# Shaping a minibinder against a PfkB family kinase

The target is a PfkB family carbohydrate kinase from Mycoplasmopsis cynos: MKKNFNFSINNEKELINSMKTLQNFGAKNIIVSMDKNGSYLLTESNKLYKASIIKKVDVISATAAGDTMVSIFAANYLKTNNAAESLKLASSAVAGTVNSRWLGDSLKTKKFLSYINVEEL

The starting design is an 81-residue minibinder: NEEEEEEEGGLPVTVIAFYELPDDDGNVVEFVLKAFSDGSVRQFVIDEADRRALPVEIEAPERLKREFLRAVRRFVRRLLQ

Predicted structure:
């Protein structure tokens, strides 16, 4: 049986609770990436952000997406201490990377900034 | 492979958790645990000068890895209900 799965508010609450559980184990910032369904960030200051992809990104290769998310978020967060900005930049870099045969570059990252919406929940 | 959907799994989910441990000199070192839907967990050290997370053969606390994986598995199951 194939269910018509949709991410709901109840799933979001359970996602947030699970992320908070990870903080009890010593995690600081936590990102949950759900491919085309976007991503969530729970910050060490208990703020919650959601990144959404609001324009179509043609996927050529998804191989480096996870590593790109980690690397760009960490680098920008260490530099700026701005979690929402870091999530947006990392999500844009991921879009650029999956839209490339290899890793995306700064021009592709800049292009895809307008494809990413980050909201505080 | 990345596009393949499994009937039971349905939706691929990646969980990334940043944590900090002191080194021998008391400096804070940032580590990342990254869990995948296949149940594997990888850990990385984050270096400010190197904007990439690099795989490092170091032991995260075994309890932390175990509880992290348990939480991710529970989380993925609830998303698919």
């Amino acid at each position: 049986m194939k269910k018509n799965f949709n991410f709901s508010i109840n799933n979001e609450k359970e996602l947030i609770n699970s992320m908070k559980t990870l903080q009890n184990f010593g995690a600081k910032n936590i990102i949950v990436s759900m491919d085309k369904n976007g991503s969530y960030l729970l910050t060490e200051s208990n703020k919650l952000y959601k990144a959404s992809i609001i324009k179509k990104v043609d996927v050529i290769s998804a191989t480096a997406a996870g590593d790109t998310m980690v690397s760009i978020f960490a680098a920008n967060y260490l530099k700026t201490n701005n979690a929402a900005e870091s999530l947006k930049l990392a999500s844009s870099a991921v879009a650029g990377t999956v839209n490339s045969r290899w890793l995306g570059d700064s021009l592709k990252t800049k292009k895809f900034l307008s494809y990413i919406n980050v909201e505080e929940l | 492979n990345e596009e393949e959907e499994e009937e039971e799994g349905g939706l691929p989910v990646t969980v990334i958790a940043f944590y900090e441990l002191p080194d021998d000199d008391g400096n804070v070192v940032e580590f990342v645990l990254k869990a995948f839907s296949d149940g594997s967990v990888r850990q990385f050290v984050i270096d400010e000068a190197d904007r990439r997370a690099l795989p490092v053969e170091i032991e995260a606390p075994e309890r932390l890895k175990r509880e992290f994986l348990r939480a991710v598995r529970r989380f993925v199951r609830r998303l698919l209900q």

The binder's first strand pairs with the target strand running through Lys28 to Ser33. On one side, the binder's sheet meets the target helix bearing Asp67, Val70 and Leu78. On the other, its helix lies against target Leu15, Leu22 and Phe25.

All structures and binding changes here are computational predictions, not observations. Each mutant is compared with the parent, the best design so far.

## The sheet and its loops

Q: What do E7L, P12S, F44W and A71R do together?

A: The modelled interface improves. In the binder, loop residue Ser12 hydrogen-bonds to target Asp35, which proline only grazed. Trp44 covers target Asp67 and Val70, Arg71 reaches target Phe25 as well as Leu22, and Leu7 has no stable partner. No single swap can be credited, and all four enter the parent.

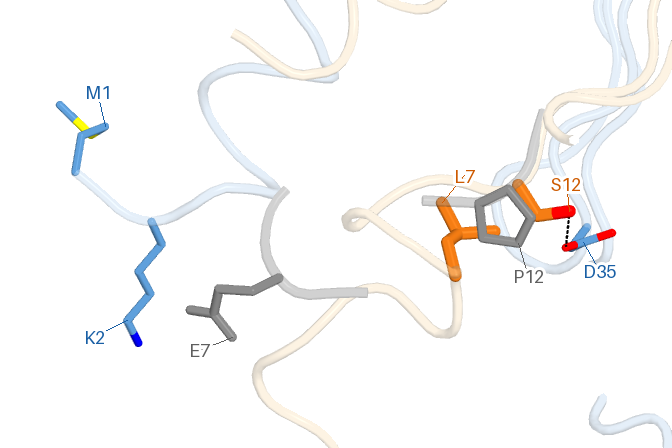
P12S and E7L with target Lys2 and Asp35; old side chains are gray, new ones orange and target residues blue. These views use one predicted model apiece and draw its polar contacts as dashes; some don't hold up in repeat predictions, and the text doesn't count them.

Q: How does R51P, in the fourth strand, fare?

A: Predicted affinity decreases sharply. Binder Arg51 rests against target Leu78 and hydrogen-bonds to its backbone. Proline touches target Ala75 instead, cannot donate that bond, and may distort the strand.

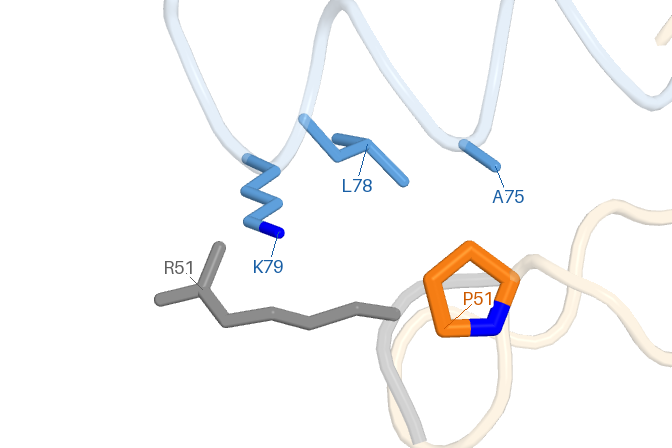
R51P with target Ala75, Leu78 and Lys79.

Q: What about F18N, in the first strand?

A: This is a large predicted loss. Asparagine keeps the backbone pairing and adds hydrogen bonds to target Asn29, but the ring's packing against target Phe73 and Ala74 disappears. Polar bonds apparently cannot replace that hydrophobic cover.

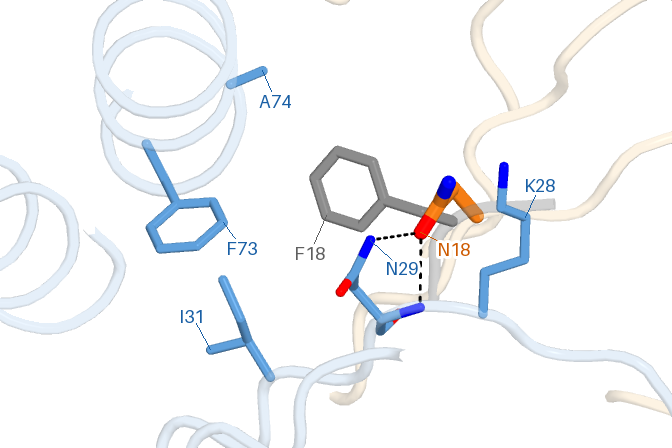
F18N with target Asn29, Phe73 and Ala74.

Q: What if the loop swap L11E accompanies R51P?

A: The mutant is predicted to bind worse. Proline again trades target Leu78 for Ala75, while binder Glu11 loses leucine's glancing contact with target Asn37. The contacts do not explain why the loss is milder than with R51P alone.

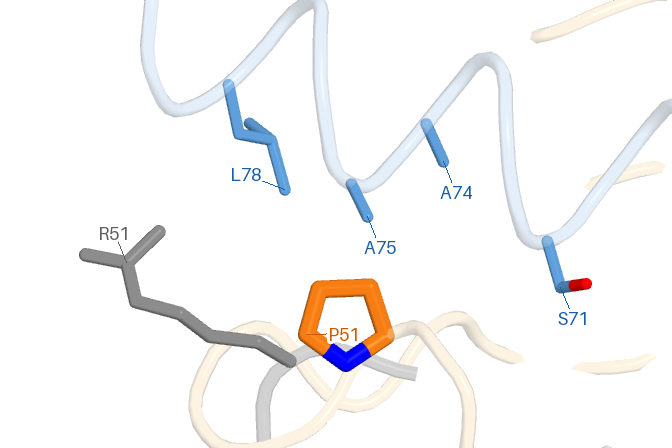
R51P with target Ala75 and Leu78, the old binder overlaid on the new pose.

Q: And L11E with N1Q?

A: The modelled interface deteriorates. Binder position 1 has no lasting target contact either way. Binder Glu11 brushes target Asp35, so repulsion between the acids is plausible, though the swap is not tested alone.

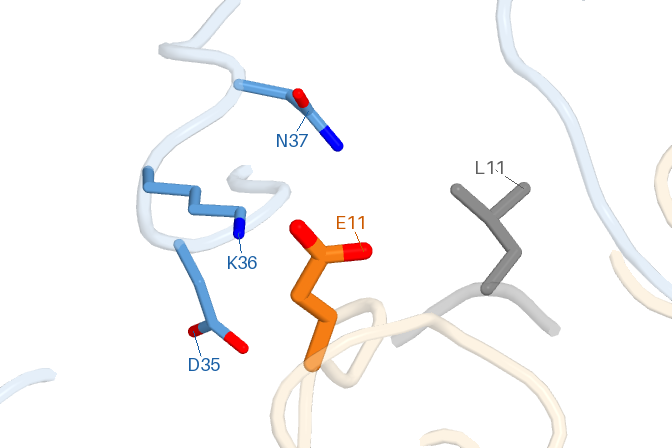
L11E with target Asp35, Lys36 and Asn37, the old binder overlaid on the new pose.

Q: What follows from K34Y in the second strand and E67L in the helix?

A: Predicted affinity decreases. Binder Tyr34 touches target Val70 but replaces lysine's salt bridge to target Asp67 with a hydrogen bond. Binder Leu67 meets target Phe25, as glutamate did. The lost charge pair may matter, but either swap could be responsible.

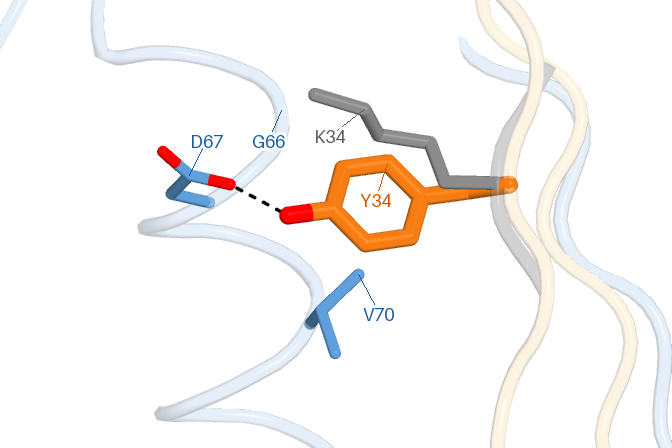
K34Y with target Gly66, Asp67 and Val70.

## The N-terminal loop and the helix

Q: What happens with E5F and E6A, near the N-terminus?

A: There is a predicted gain, and both swaps join the parent. Neither position holds a target contact before or after, so the contacts leave this result unexplained.

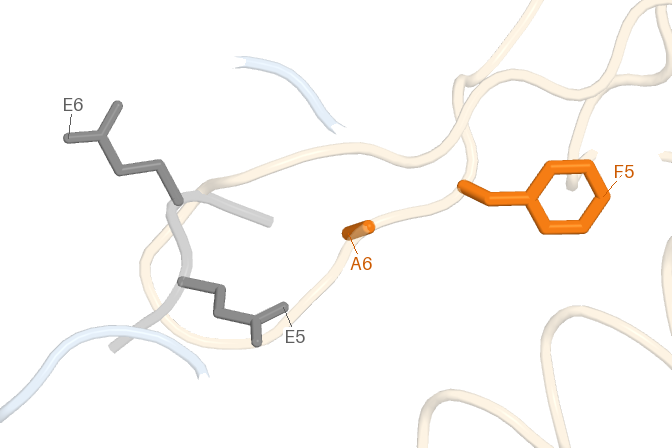
E5F and E6A, the old binder overlaid on the new pose, with no target residue near enough to draw.

Q: How does the helix take F75M?

A: Predicted affinity increases, making this mutant the parent. Binder Met75 keeps phenylalanine's contacts with target Leu15, Ser18 and Val32 and adds target Met19. A flexible chain probably fits this largely hydrophobic pocket better than a rigid ring. Elsewhere, binder Glu8 and Phe68 pick up target Phe5 and Leu22 respectively, while binder Lys34 loses its salt bridge.

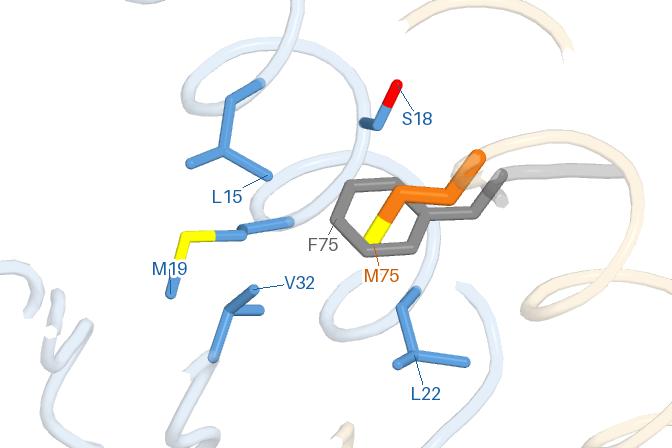
F75M with target Leu15, Ser18, Met19 and Val32.

Q: One helical turn away, what does R71W do?

A: The modelled interface deteriorates. Arginine lies across target Leu22 and Phe25, whereas tryptophan leaves Phe25, touches target Met19 and hydrogen-bonds to target Ser18 and Thr21. Binder Met75 loses target Met19 and Val32, suggesting that the bulky ring crowds its neighbour.

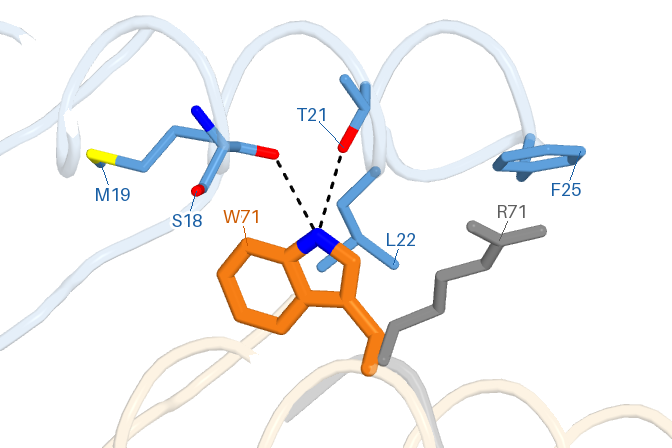
R71W with target Ser18, Met19, Thr21, Leu22 and Phe25.

Q: And R71I?

A: It is predicted to bind worse. Isoleucine retains target Leu22 and Phe25 and adds Thr21, yet binder Met75 again loses target Met19, and binder Glu8 loses target Phe5. Both replacements for arginine may cost more elsewhere than they gain locally.

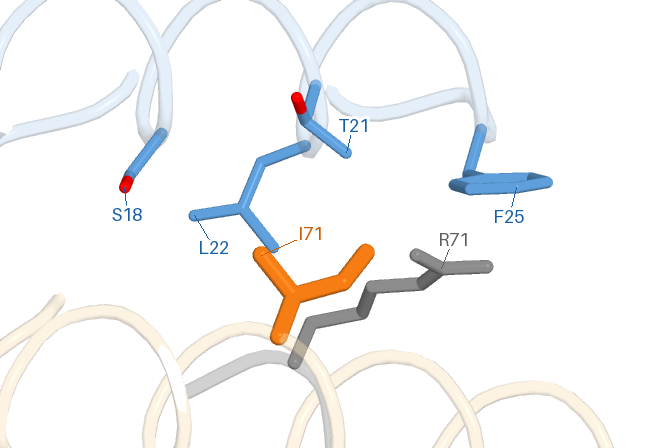
R71I with target Thr21, Leu22 and Phe25.

## Across the strands, loops and helix

Q: What comes of the strand swaps T14A, V15I, Y19L and I46Y?

A: A large predicted loss follows. The first three preserve their contacts with target Ser33, Val32 and Gly26–Ala27 respectively. Binder position 46 shifts from target Leu78 to Ser71 and Ala74, and binder Arg51 also stops packing against that leucine. Uncovering it may contribute, but the swaps cannot be separated.

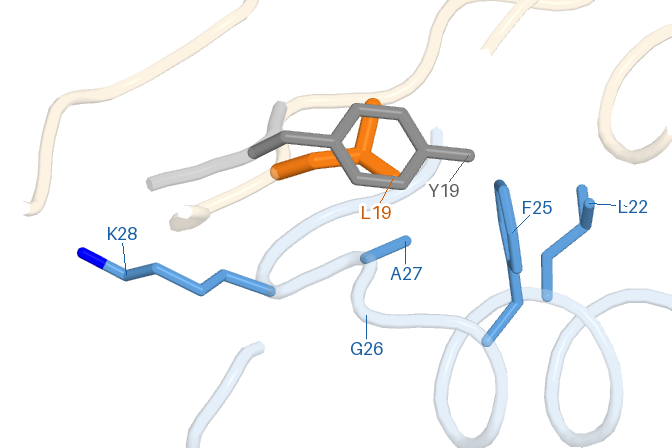
Y19L with target Gly26 and Ala27.

Q: What if E3P is combined with the reversal M75F?

A: Predicted affinity decreases. Binder position 3 engages nothing on the target in either form, while Phe75 gives up target Met19, consistent with the earlier preference for methionine.

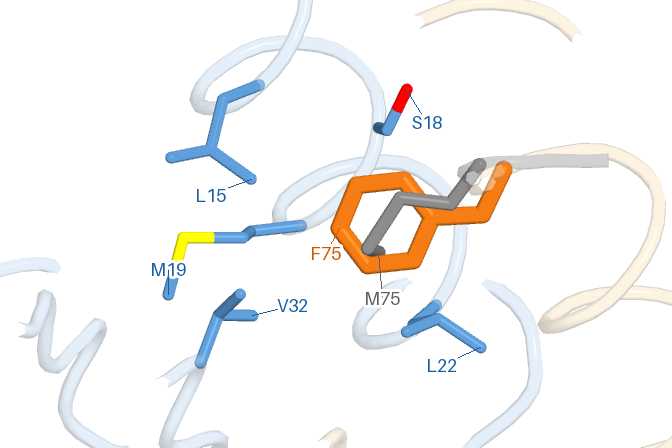
M75F with target Leu15, Ser18, Met19 and Val32.

Q: How does the first strand respond to F18L?

A: The modelled interface deteriorates. Leucine keeps the backbone pairing and packing against target Asn29 but falls short of target Phe73. The loss is milder than asparagine's in an earlier parent, suggesting that hydrophobicity helps and an aromatic ring's reach helps more.

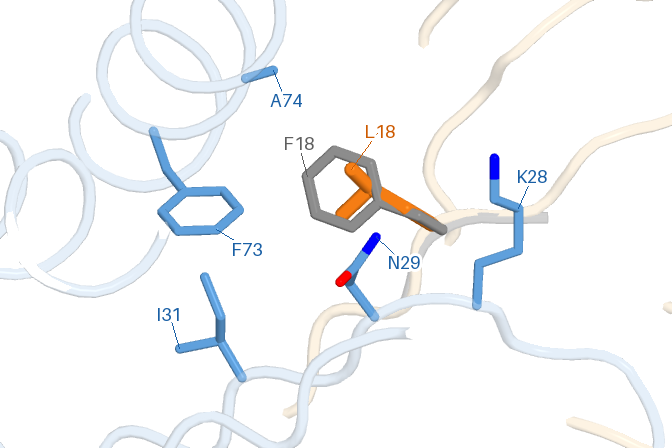
F18L with target Lys28, Asn29 and Phe73.

Q: What do N1Q and E3P do as a pair?

A: Predicted affinity is essentially unchanged, and the parent stays. Neither position settles against the target, although some contacts shift elsewhere. This points to L11E and M75F as the likelier causes of the losses these swaps accompanied.

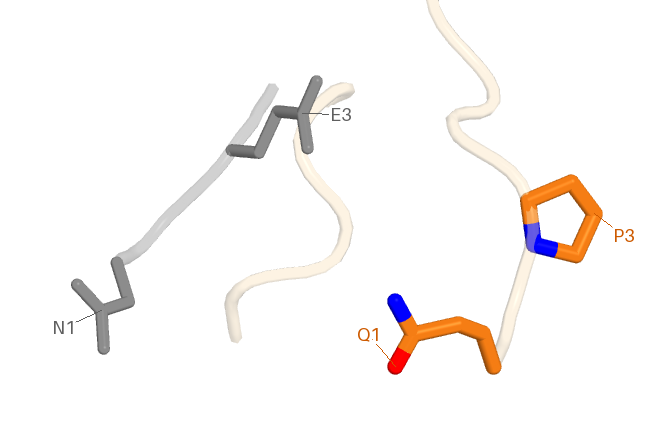
N1Q and E3P, the old binder overlaid on the new pose, with no target residue near enough to draw.

Q: What about L11E, R42E, V45I and M75F together?

A: The mutant is predicted to bind far worse. In the third strand, binder Arg42 forms a salt bridge with target Asp67, and glutamate puts a like charge there instead. Binder Phe75 loses target Met19, Glu11 skims target Asp35, and position 45 remains without a partner. Repulsion probably compounds the poorer packing.

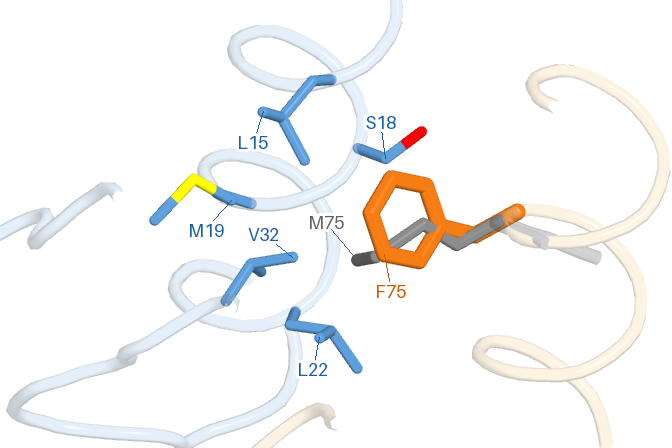
M75F with target Leu15, Met19, Leu22 and Val32.

Q: How does a mutant with E8L, V15A, Y19S and L79I fare?

A: Predicted affinity decreases steeply, and the binder cannot be placed reliably, so its new contacts are unknown. In the parent, Glu8 meets target Asn4 and Phe5, Val15 meets target Val32, Tyr19 covers target Gly26 and Ala27, and Leu79 makes only light contact. Shrinking two side chains on the pairing strand might remove needed support.

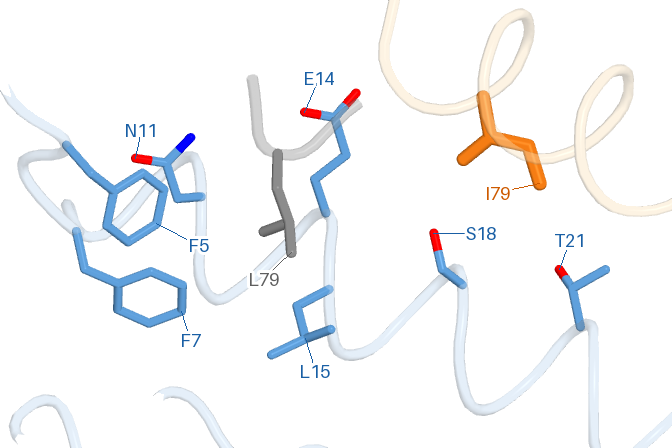
L79I with target Phe5, Phe7 and Leu15, the mutant overlaid on the parent's pose.

Q: What results from N1Q with M75F?

A: The result is a predicted loss. Binder Gln1 finds no stable partner, and Phe75 holds target Leu15 and Ser18 but neither Met19 nor Val32, again suggesting that methionine fits better.

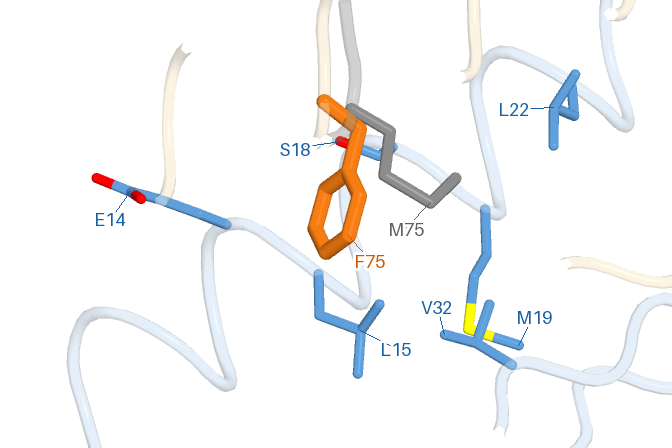
M75F with target Leu15, Ser18, Met19 and Val32.

## The whole interface

The best design carries E5F, E6A, E7L, P12S, F44W, A71R and F75M, and is predicted to bind far better than the start: NEEEFALEGGLSVTVIAFYELPDDDGNVVEFVLKAFSDGSVRQWVIDEADRRALPVEIEAPERLKREFLRRVRRMVRRLLQ

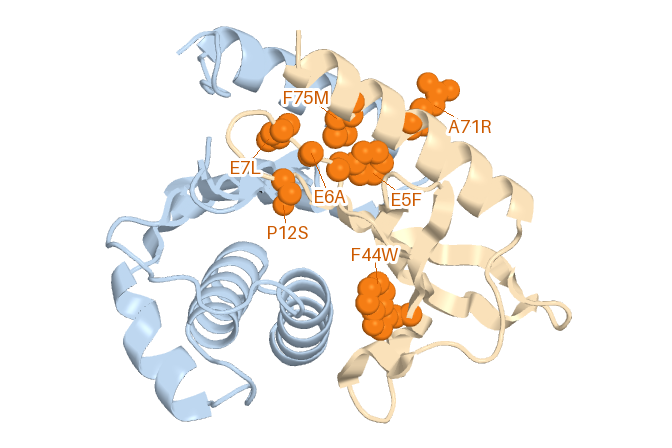
The final complex, with the target pale blue, the binder pale orange and side chains that differ from the start as orange spheres.

The predictions favor a binder whose first strand pairs with the target through positions 14, 16 and 18, with hydrophobic packing on both sides. Single swaps give the clearest preferences: aromatic Phe18 against target Phe73, flexible Met75 reaching target Met19, long Arg71 across target Leu22 and Phe25, and Arg51 rather than proline beside target Leu78.

Grouped swaps lend weaker support to binder Ser12 as a hydrogen-bond partner for target Asp35, positive Arg42 and broad Trp44 at target Asp67, and Ile46 against target Leu78.

The predictions disfavor leucine or asparagine at binder position 18, tryptophan or isoleucine at 71, and phenylalanine at 75. More tentatively, they argue against acidic side chains near target Asp35 or Asp67, and against trimming binder Val15 and Tyr19.